# An antibody Fv against ribosomal protein bL17, substitution by substitution

The starting design is an antibody Fv that sits across the strands of large ribosomal subunit protein bL17, reaching a helix at one edge and a loop at another. The structures and effects described here are computed predictions, and no binding has been measured.

Target: MRHGNGLRKLNRTSSHRLAMLRNMSNSLLEHEVIKTTLPKAKELRMVVEPLITLGKKDNLANRRLAFNRTRDRDIVTKLFTELGPRYATRPGGYLRILKFGFRHGDNAPMALVELVDRPEVEETAVVAE

Starting design: VH: QVQLQESGPGLVKPSETLSLTCTVSGFPLTKHILHWVRQAPGKGLEWLGVILKGQVDIYNTPFTSRLTISVDTSKNQFSLKLSSVTAADTAVYYCARSSYYALKHWGQGTLVTVSS VL: EIVLTQSPDFQSVTPKEKVTITCRASQSLSIRLHWYQQKPDQSPKLLIKHISTLESGIPSRFSGSGSGTDFTLTINSLEAEDAATYYCQQYQDFPFTFGQGTKLEIK

In silico complex, binder last:
Amino acid sequence: MRHGNGLRKLNRTSSHRLAMLRNMSNSLLEHEVIKTTLPKAKELRMVVEPLITLGKKDNLANRRLAFNRTRDRDIVTKLFTELGPRYATRPGGYLRILKFGFRHGDNAPMALVELVDRPEVEETAVVAE
Amino acid sequence: QVQLQESGPGLVKPSETLSLTCTVSGFPLTKHILHWVRQAPGKGLEWLGVILKGQVDIYNTPFTSRLTISVDTSKNQFSLKLSSVTAADTAVYYCARSSYYALKHWGQGTLVTVSS
Amino acid sequence: EIVLTQSPDFQSVTPKEKVTITCRASQSLSIRLHWYQQKPDQSPKLLIKHISTLESGIPSRFSGSGSGTDFTLTINSLEAEDAATYYCQQYQDFPFTFGQGTKLEIK
């Protein structure tokens, strides 16, 4: 039996893709800004926003879960000591994605992904993506 | 107090490289969003580019081949280099810091004239 | 890129008069538009953030409104010190762009 149908394959991430997303999420969490393709930016949001939510409640279980996902002790420390507290009153939407055209060679759509600093001012700004 | 100050030569010869430095104080530039904006005499504002948190640089489309924005965190400075200048690059150059891309903090501006 | 077209380019105005400046975007914007004031020989000054939010220290005679592609800066009772050039700026997409400016002069 196939690993489900073709729709399931479209939703699965390979080992290489999972490693790429973890490396990108760690970079975004460390530097709070990253330049990537628009599809990768959307996937990155789905990985990073749950991590920031996880950092809002500092306990051993949550730190272990964050380490399992990031595999980086410094990123886990930042999640629970800095990022979680920063967004404590915000229910979600910690990232902003801005489009900035297309990459020359392959015409890939490009985006900037950043962590927002002042969520109240950005709450009504819906990014069309 | 948040302060930004542009510095560099006021006169540059055609075809040479325009180099400017913005010295910042009152904030760590690796945590902020920093821009270069210029204004030709009697003309409007033109956004040149941004460096975000010392990590990511993005340039206005006409400048992508000849503009470089860089950071020296040890000196609290970020800089602009514009290569192959012409008379069309004569302008007042501003450095600025934004929050939510609203440019609240500006330097005083420095006039750069491109002339033989 | 998103082009911002301001209207008018220039206006002679009388103190206490209501003044309206428009900014039209080449494509729809969310709230990602700001307004600046620039007096001669000065750096630009942020007036209004996100279409309608007054920056701290800006007089209440300034207001902003609009949505979609059409935005307005209003000065309800012009003061002499409001003689300046006004710019709209978008940050919906890179590159960021300014309008061409609207110069107000006192009659």

Numbering runs sequentially along each chain, without an antibody scheme.

In CDR-H2, heavy Leu52, Val56 and Ile58 together cover target Val33, Phe100 and Leu112. Heavy Asp57 holds target Lys35 through a salt bridge and a backbone hydrogen bond, heavy Lys53 pairs with target Glu32, and heavy Gln55 hydrogen-bonds to target His31.

In CDR-H3, heavy Tyr101 meets target Leu98 and Glu114, while heavy Tyr100 lies against target Asp117 and Arg118. Light Phe94 and Phe96 add their rings around target Leu98, and light Arg32 rests on target Arg96.

Each candidate is compared with the template, the best design so far, which at first is this starting design.

## Light Gln92Phe

Light Gln92Phe is predicted to leave binding about the same. The glutamine only grazes target Leu98, and the phenylalanine does no more, so the added hydrophobic surface seems to go unused. The pose shifts, bringing heavy Arg97 and Ser99 to target Glu123 and Glu120 while heavy Gln55 loses its hydrogen bond. The template is unchanged.

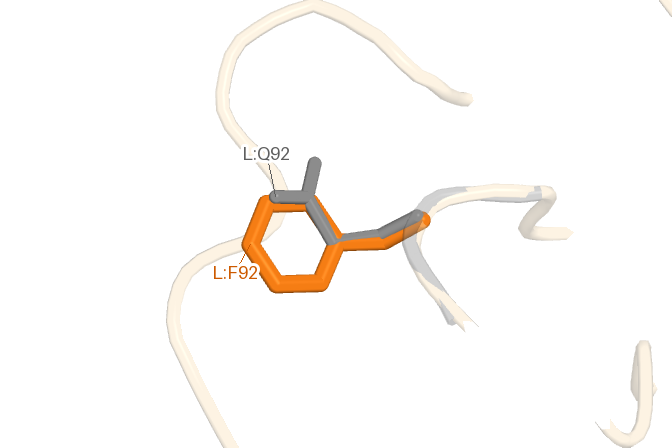
Light Gln92Phe, with the old binder overlaid on the new pose, has the old side chain in gray and the new in orange; target residues, blue in close-ups, are too distant to appear here. These views use one predicted model apiece and draw its polar contacts as dashes; a bond that most other predictions lack is treated as absent in the text.

## Heavy Lys31Arg + heavy Lys53Asn + light Tyr91Ser

With heavy Lys31Arg + heavy Lys53Asn + light Tyr91Ser, predicted affinity is essentially unchanged. Heavy position 53 trades its salt bridge to target Glu32 for a hydrogen bond to the target His31 backbone and packing against target Val33. In the shifted pose, heavy Gln55 lets go of those same residues, so gains and losses may cancel. Heavy Arg31 only brushes the target loop, and light position 91 remains at the fringe of target Leu98. The candidate is set aside.

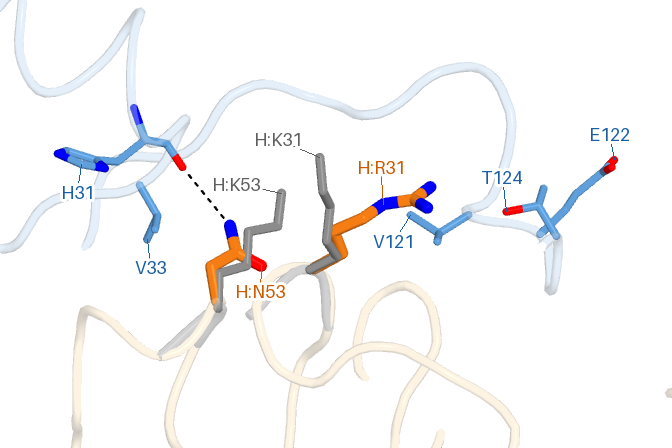
Heavy Lys53Asn and Lys31Arg are shown with target His31, Val33, Val121, Glu122 and Thr124, the old binder overlaid on the new pose.

## Light Arg32Tyr

Light Arg32Tyr is predicted to be harmless, with no clear gain. Tyrosine keeps the packing against target Arg96 and removes a close pairing of positive charges, which should be favorable in itself. However, the Fv also moves: CDR-H3 gains hydrogen bonds to target Glu122 and Glu123, while CDR-H2 loses interactions with target His31, Glu32 and Val33. The template stays.

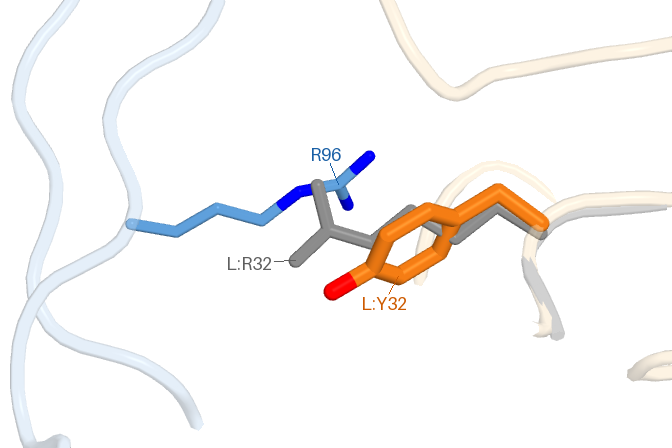
Light Arg32Tyr appears beside target Arg96, with the old binder overlaid on the new pose.

## Heavy Tyr100Lys

The heavy Tyr100Lys candidate is predicted to bind about as well as the template. Lysine still lies against target Asp117, but exchanges the tyrosine's contacts with target Arg118 for a salt bridge to target Glu122. CDR-H2 again loosens as the pose shifts. The ring appears dispensable here, although the lysine is not kept.

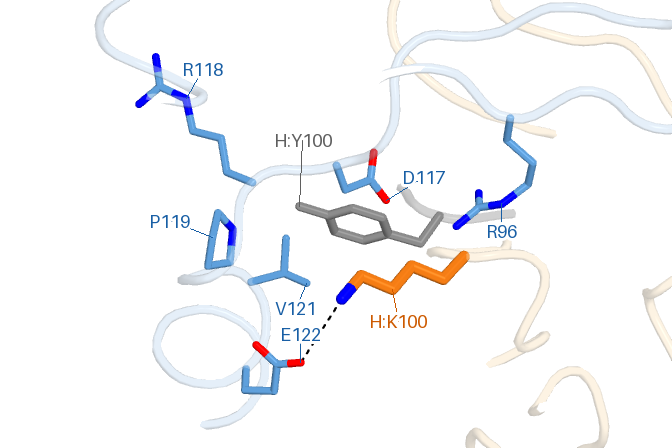
Heavy Tyr100Lys is shown among target residues including Asp117, Arg118 and Glu122.

## Heavy Gln55Val + heavy Asp57Glu

For heavy Gln55Val + heavy Asp57Glu, predicted affinity is probably lower. Valine cannot make the glutamine's side-chain hydrogen bond to target His31 and settles against target Ile34. Glutamate retains the aspartate's charge yet loses its hold on target Lys35, which suggests that side-chain length matters too. Either substitution could be responsible, and neither is kept.

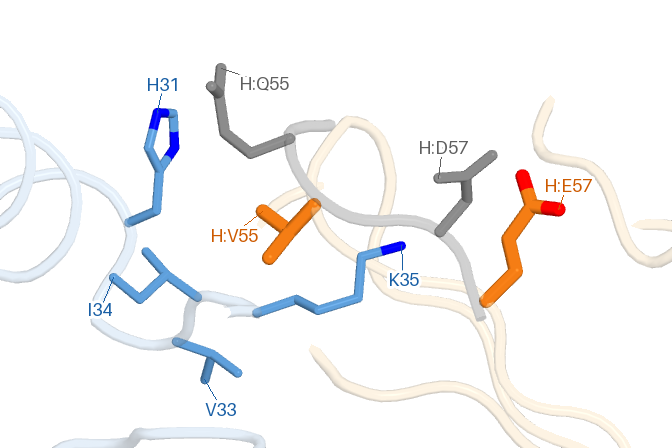
Heavy Gln55Val and Asp57Glu are drawn with target His31, Val33, Ile34 and Lys35.

## Light Ile31Gln

Light Ile31Gln makes little difference to predicted binding. Neither side chain has a lasting contact with the target, which plausibly explains the tolerance. A shift in pose brings CDR-H1 against target Glu122 and Ala125 without evident benefit, and the template stands.

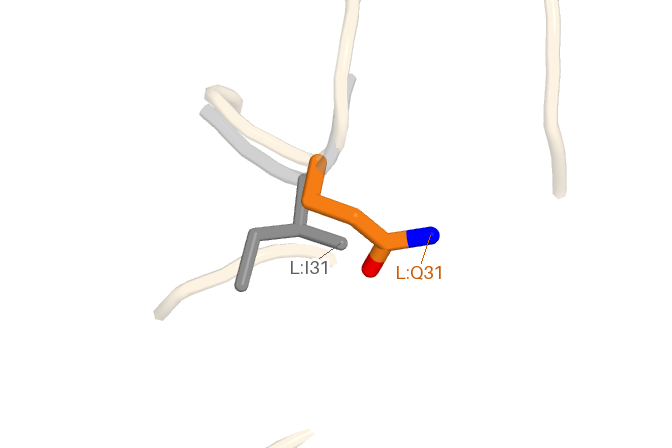
Light Ile31Gln is shown with the old binder overlaid on the new pose and no target residue near enough to draw.

## Heavy Gln55Glu + light Arg32Trp + light Gln92Tyr

Heavy Gln55Glu + light Arg32Trp + light Gln92Tyr is predicted to diminish binding greatly. The Fv can no longer be placed reliably, so its contacts offer no explanation. One possibility is that an acid at heavy position 55 is repelled by target Glu32, next to its former partner His31. The added light-chain bulk could also contribute. The candidate is dropped.

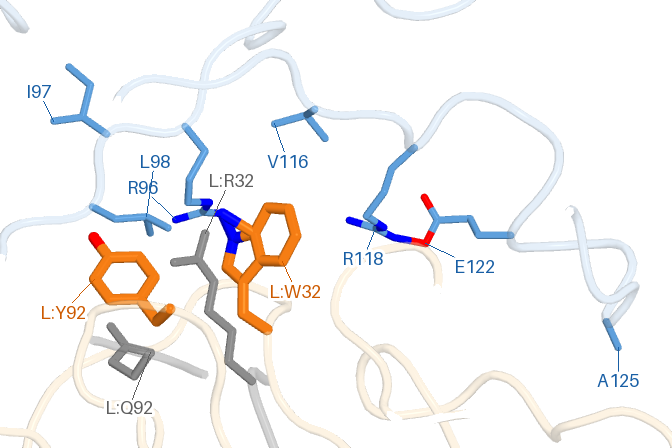
Light Arg32Trp and Gln92Tyr appear with target residues including Arg96, Ile97 and Leu98.

## Heavy Tyr101Asn

With heavy Tyr101Asn, the Fv is predicted to bind far worse. The tyrosine lays its ring against target Leu98 and Glu114 and hydrogen-bonds to that glutamate. With asparagine, no dependable pose emerges. Asparagine can form hydrogen bonds, but it likely lacks the reach and broad surface needed here. Because the substitution stands alone, it points to heavy Tyr101 as an anchor, and the tyrosine stays.

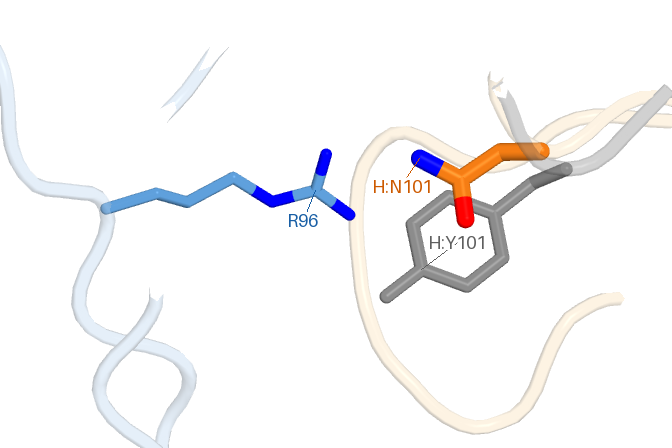
Heavy Tyr101Asn is shown with target Arg96, the old binder overlaid on the new pose.

## Heavy Asp57Trp

Heavy Asp57Trp is predicted to be harmful. A bulky, neutral ring cannot replace the salt bridge to target Lys35, and the pose becomes uncertain. Together with the earlier glutamate candidate, this suggests that the site prefers a side chain both short and acidic. The template keeps its aspartate.

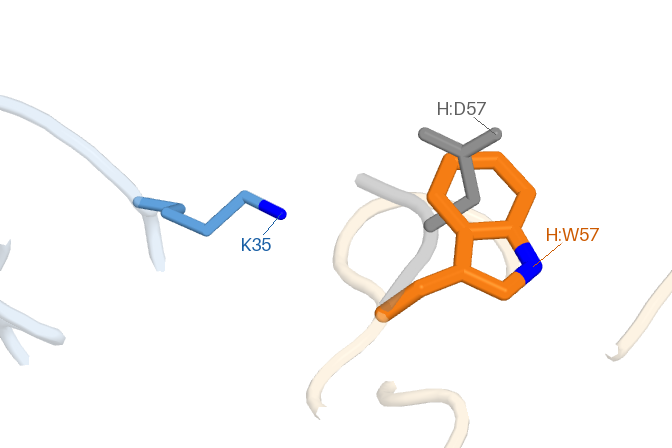
Heavy Asp57Trp is drawn beside target Lys35.

## Heavy Ile33Ser + heavy Lys53Asn + light Arg32Tyr

Heavy Ile33Ser + heavy Lys53Asn + light Arg32Tyr is predicted to boost binding. Heavy Asn53 again replaces a salt bridge with contacts to the target His31 backbone and Val33, and light Tyr32 removes the like charge beside target Arg96. Heavy position 33 goes from skimming target Glu114 to skimming target Arg118. The pose shifts, costing heavy Val56 some packing but gathering heavy Pro28, Lys31 and His32 around target Val121.

The smaller serine may allow this rearrangement, since the other substitutions bring no gain in earlier candidates. It is not tested alone, however, so the credit belongs to the combination, which becomes the template.

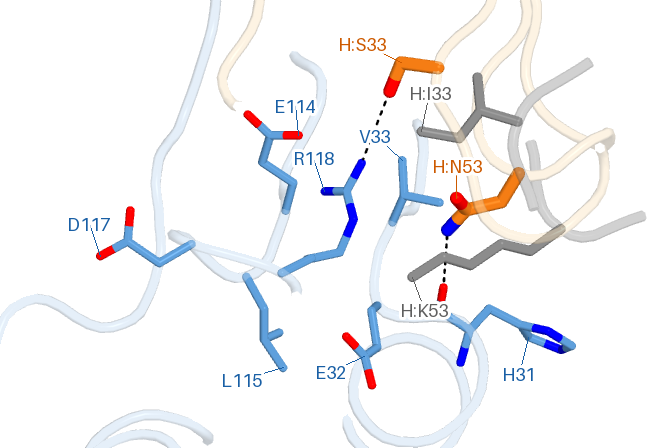
Heavy Lys53Asn and Ile33Ser are shown with target residues including His31, Glu32, Val33, Glu114 and Arg118.

## Heavy Pro28Ser + light Phe94Leu

Predicted affinity is lower with heavy Pro28Ser + light Phe94Leu. Serine gives up the proline's packing against target Val121, and heavy Lys31 and His32 leave that valine too. Light Leu94 still touches target Leu98, Phe100 and Leu112, but lacks the main-chain hydrogen bond to target Lys99. A side-chain change can therefore come with a backbone cost. Either loss may matter, and the template is retained.

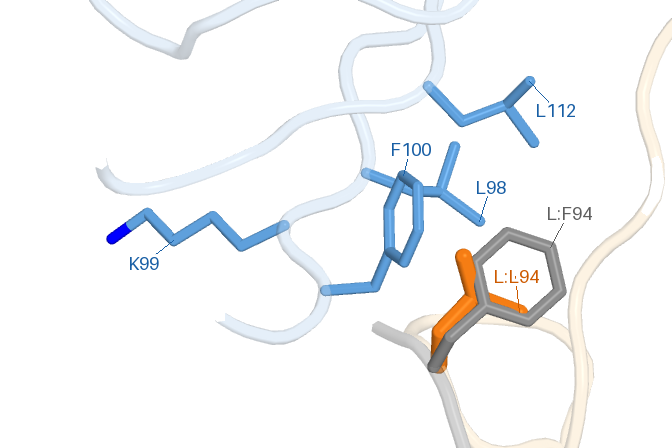
Light Phe94Leu appears among target Leu98, Lys99, Phe100 and Leu112.

## Heavy Gln55Arg

Heavy Gln55Arg is predicted to be slightly helpful. Arginine remains against target His31 but loses the glutamine's hydrogen bond, so the contacts do not explain the gain. A positive charge might suit the neighborhood of target Glu32, though no salt bridge appears. This candidate becomes the template.

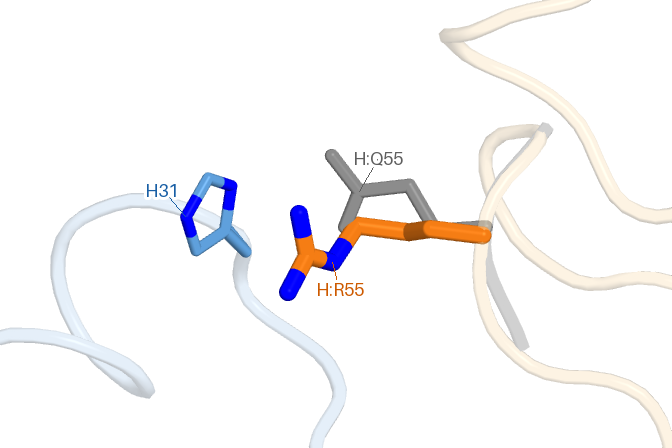
Heavy Gln55Arg is shown next to target His31.

## Heavy Asn53Leu + heavy Ile58Trp + heavy Tyr101Ser

The candidate carrying heavy Asn53Leu + heavy Ile58Trp + heavy Tyr101Ser is predicted to bind far worse. Leucine adds packing but loses the hydrogen bond to the target His31 backbone. Tryptophan leaves target Leu112 for Lys35, whose salt bridge with heavy Asp57 disappears. Serine hydrogen-bonds to target Arg96 and abandons target Leu98 and Glu114. The outcome fits the earlier sensitivity of heavy Tyr101, but the causes cannot be separated. None of these substitutions is kept.

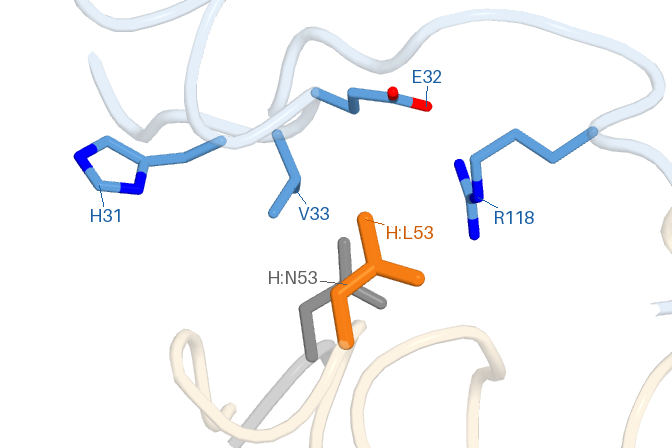
Heavy Asn53Leu is drawn with target His31, Glu32, Val33 and Arg118.

## Heavy Asp57Glu + heavy Arg97Leu + light Phe94Glu

With heavy Asp57Glu + heavy Arg97Leu + light Phe94Glu, predicted affinity is much lower. No reliable pose remains, so the clues come from the template. There, heavy Asp57 pairs with target Lys35, heavy Arg97 with target Glu120 and Glu122, and light Phe94 covers the hydrophobic patch. Lengthening the first, neutralizing the second and charging the third could each be costly. The template stands.

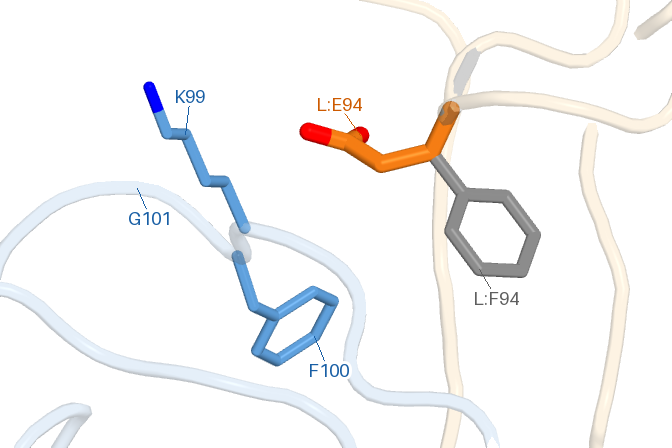
Light Phe94Glu is shown with target Lys99, Phe100 and Gly101, the old binder overlaid on the new pose.

## Heavy Tyr100Ser + light Tyr91Ser

Predicted affinity is higher with heavy Tyr100Ser + light Tyr91Ser. Heavy Ser100 hardly reaches target Asp117, where the tyrosine packs. Light Ser91 keeps the backbone hydrogen bond to target Arg96 but loses the ring's packing. Reduced contact does not itself explain a gain, though smaller side chains may ease crowding beside these charged residues. The pair is carried forward in the new template.

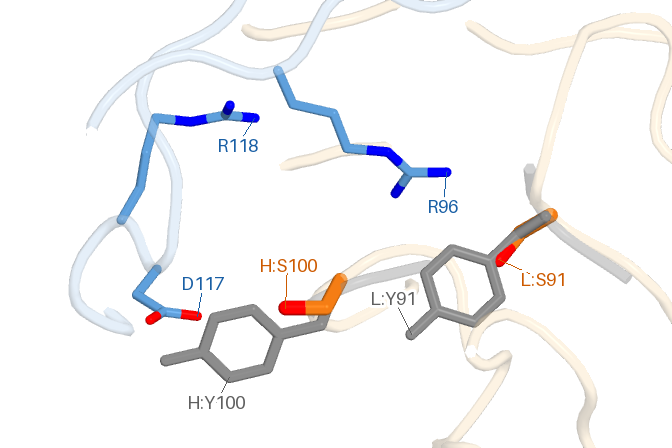
Light Tyr91Ser and heavy Tyr100Ser appear with target Arg96, Asp117 and Arg118.

## Light Tyr32Trp

Light Tyr32Trp is predicted to be harmless but no more than that. Both rings lie against target Arg96, and aromatic faces generally suit arginine's flat, charged end. The larger ring seems to add nothing, while heavy-chain contacts reshuffle along the target loop. Tyrosine stays in the template.

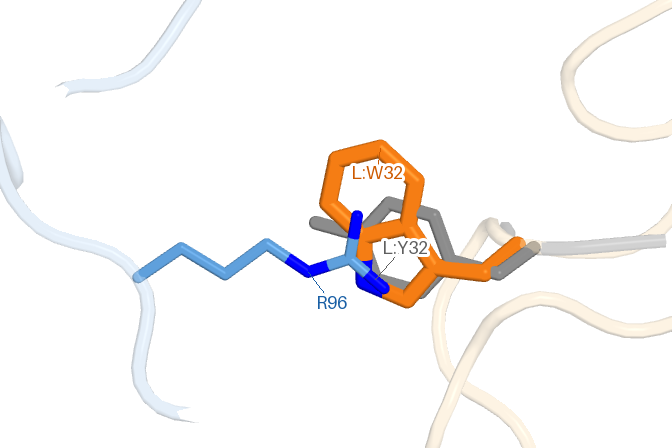
Light Tyr32Trp is drawn beside target Arg96.

## Heavy Gly26Glu + heavy Arg55Lys

Heavy Gly26Glu + heavy Arg55Lys is predicted to diminish binding slightly. Glutamate touches target Val121 but loses the glycine's main-chain hydrogen bond to target Glu123, and heavy Pro28 and Lys31 come off the valine. Lysine hydrogen-bonds to target His31 where arginine packs. An added acid may sit poorly beside this glutamate-rich loop, although its effect is not isolated. The candidate is set aside.

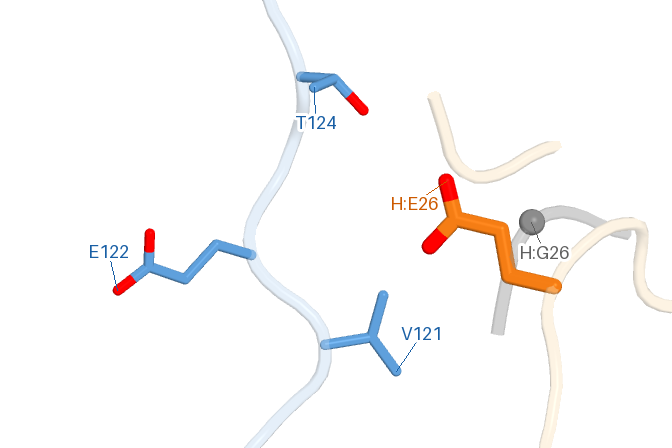
Heavy Gly26Glu is shown with target Val121, Glu122 and Thr124.

## Heavy Pro28Ser + heavy His32Phe

Heavy Pro28Ser + heavy His32Phe gives an Fv that is predicted to bind worse. Heavy position 28 moves from target Val121 to Glu123. Phenylalanine still packs along the loop but cannot make the histidine's hydrogen bond to the target Val121 backbone, and heavy Gly26 loses its bond as well. Both candidates containing heavy Pro28Ser fare worse, hinting that the rigid proline helps, though neither tests it alone. The template is unchanged.

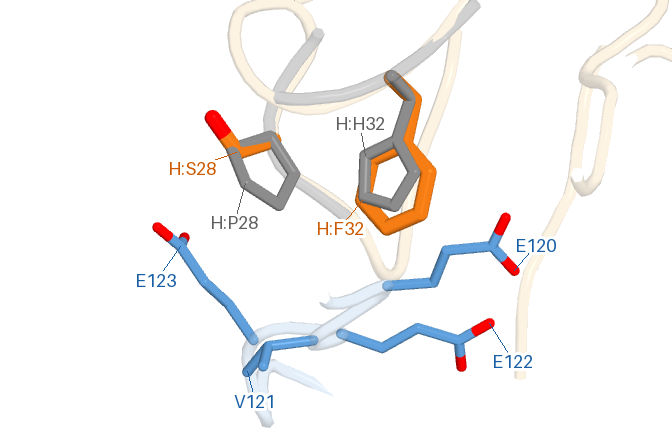
Heavy His32Phe and Pro28Ser appear with target Glu120, Val121, Glu122 and Glu123.

## The final design

The best design of the series carries heavy Ile33Ser + heavy Lys53Asn + heavy Gln55Arg + heavy Tyr100Ser + light Arg32Tyr + light Tyr91Ser. It is predicted to bind far better than the starting design, and its interface is modelled with confidence.

Final design: VH: QVQLQESGPGLVKPSETLSLTCTVSGFPLTKHSLHWVRQAPGKGLEWLGVILNGRVDIYNTPFTSRLTISVDTSKNQFSLKLSSVTAADTAVYYCARSSSYALKHWGQGTLVTVSS VL: EIVLTQSPDFQSVTPKEKVTITCRASQSLSIYLHWYQQKPDQSPKLLIKHISTLESGIPSRFSGSGSGTDFTLTINSLEAEDAATYYCQQSQDFPFTFGQGTKLEIK

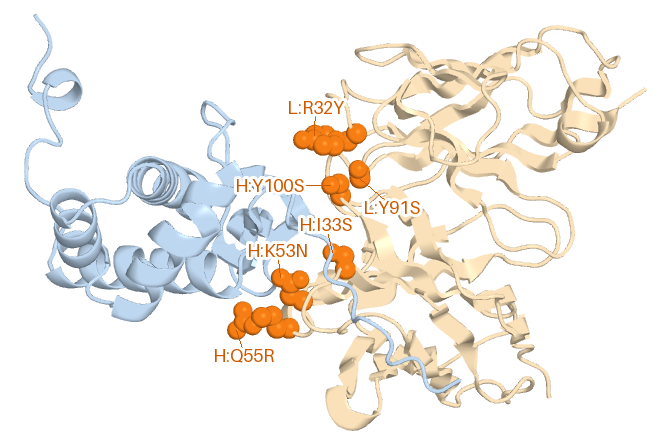
The whole final complex shows the target in pale blue and the binder in pale orange, with side chains that differ from the start as orange spheres.

## What this target wants from a binder

The predictions favor hydrophobic cover over target Leu98, Phe100 and Leu112, supplied by light Phe94 and Phe96 and heavy Leu52, Ile58 and Tyr101. The clearest individual needs are tyrosine at heavy 101, which also hydrogen-bonds to target Glu114, and aspartate at heavy 57, facing target Lys35.

Along the acidic target loop from Glu120 to Glu123, the favored arrangement has heavy Arg97 supplying positive charge, heavy Pro28 against target Val121, and heavy Gly26 and His32 bonding to the target backbone. Near target His31, it has asparagine at heavy 53 and, by a small margin, arginine at heavy 55. Either tyrosine or tryptophan at light 32 suits target Arg96. Serines at heavy 33, heavy 100 and light 91 are favored as parts of combinations, so a larger side chain is not automatically a better one.

The predictions argue against shrinking heavy Tyr101 or replacing heavy Asp57. With less certainty, because the evidence comes from combined substitutions, they also disfavor acids at heavy 26, heavy 55 and light 94, and changes that sacrifice hydrogen bonds to the target's backbone.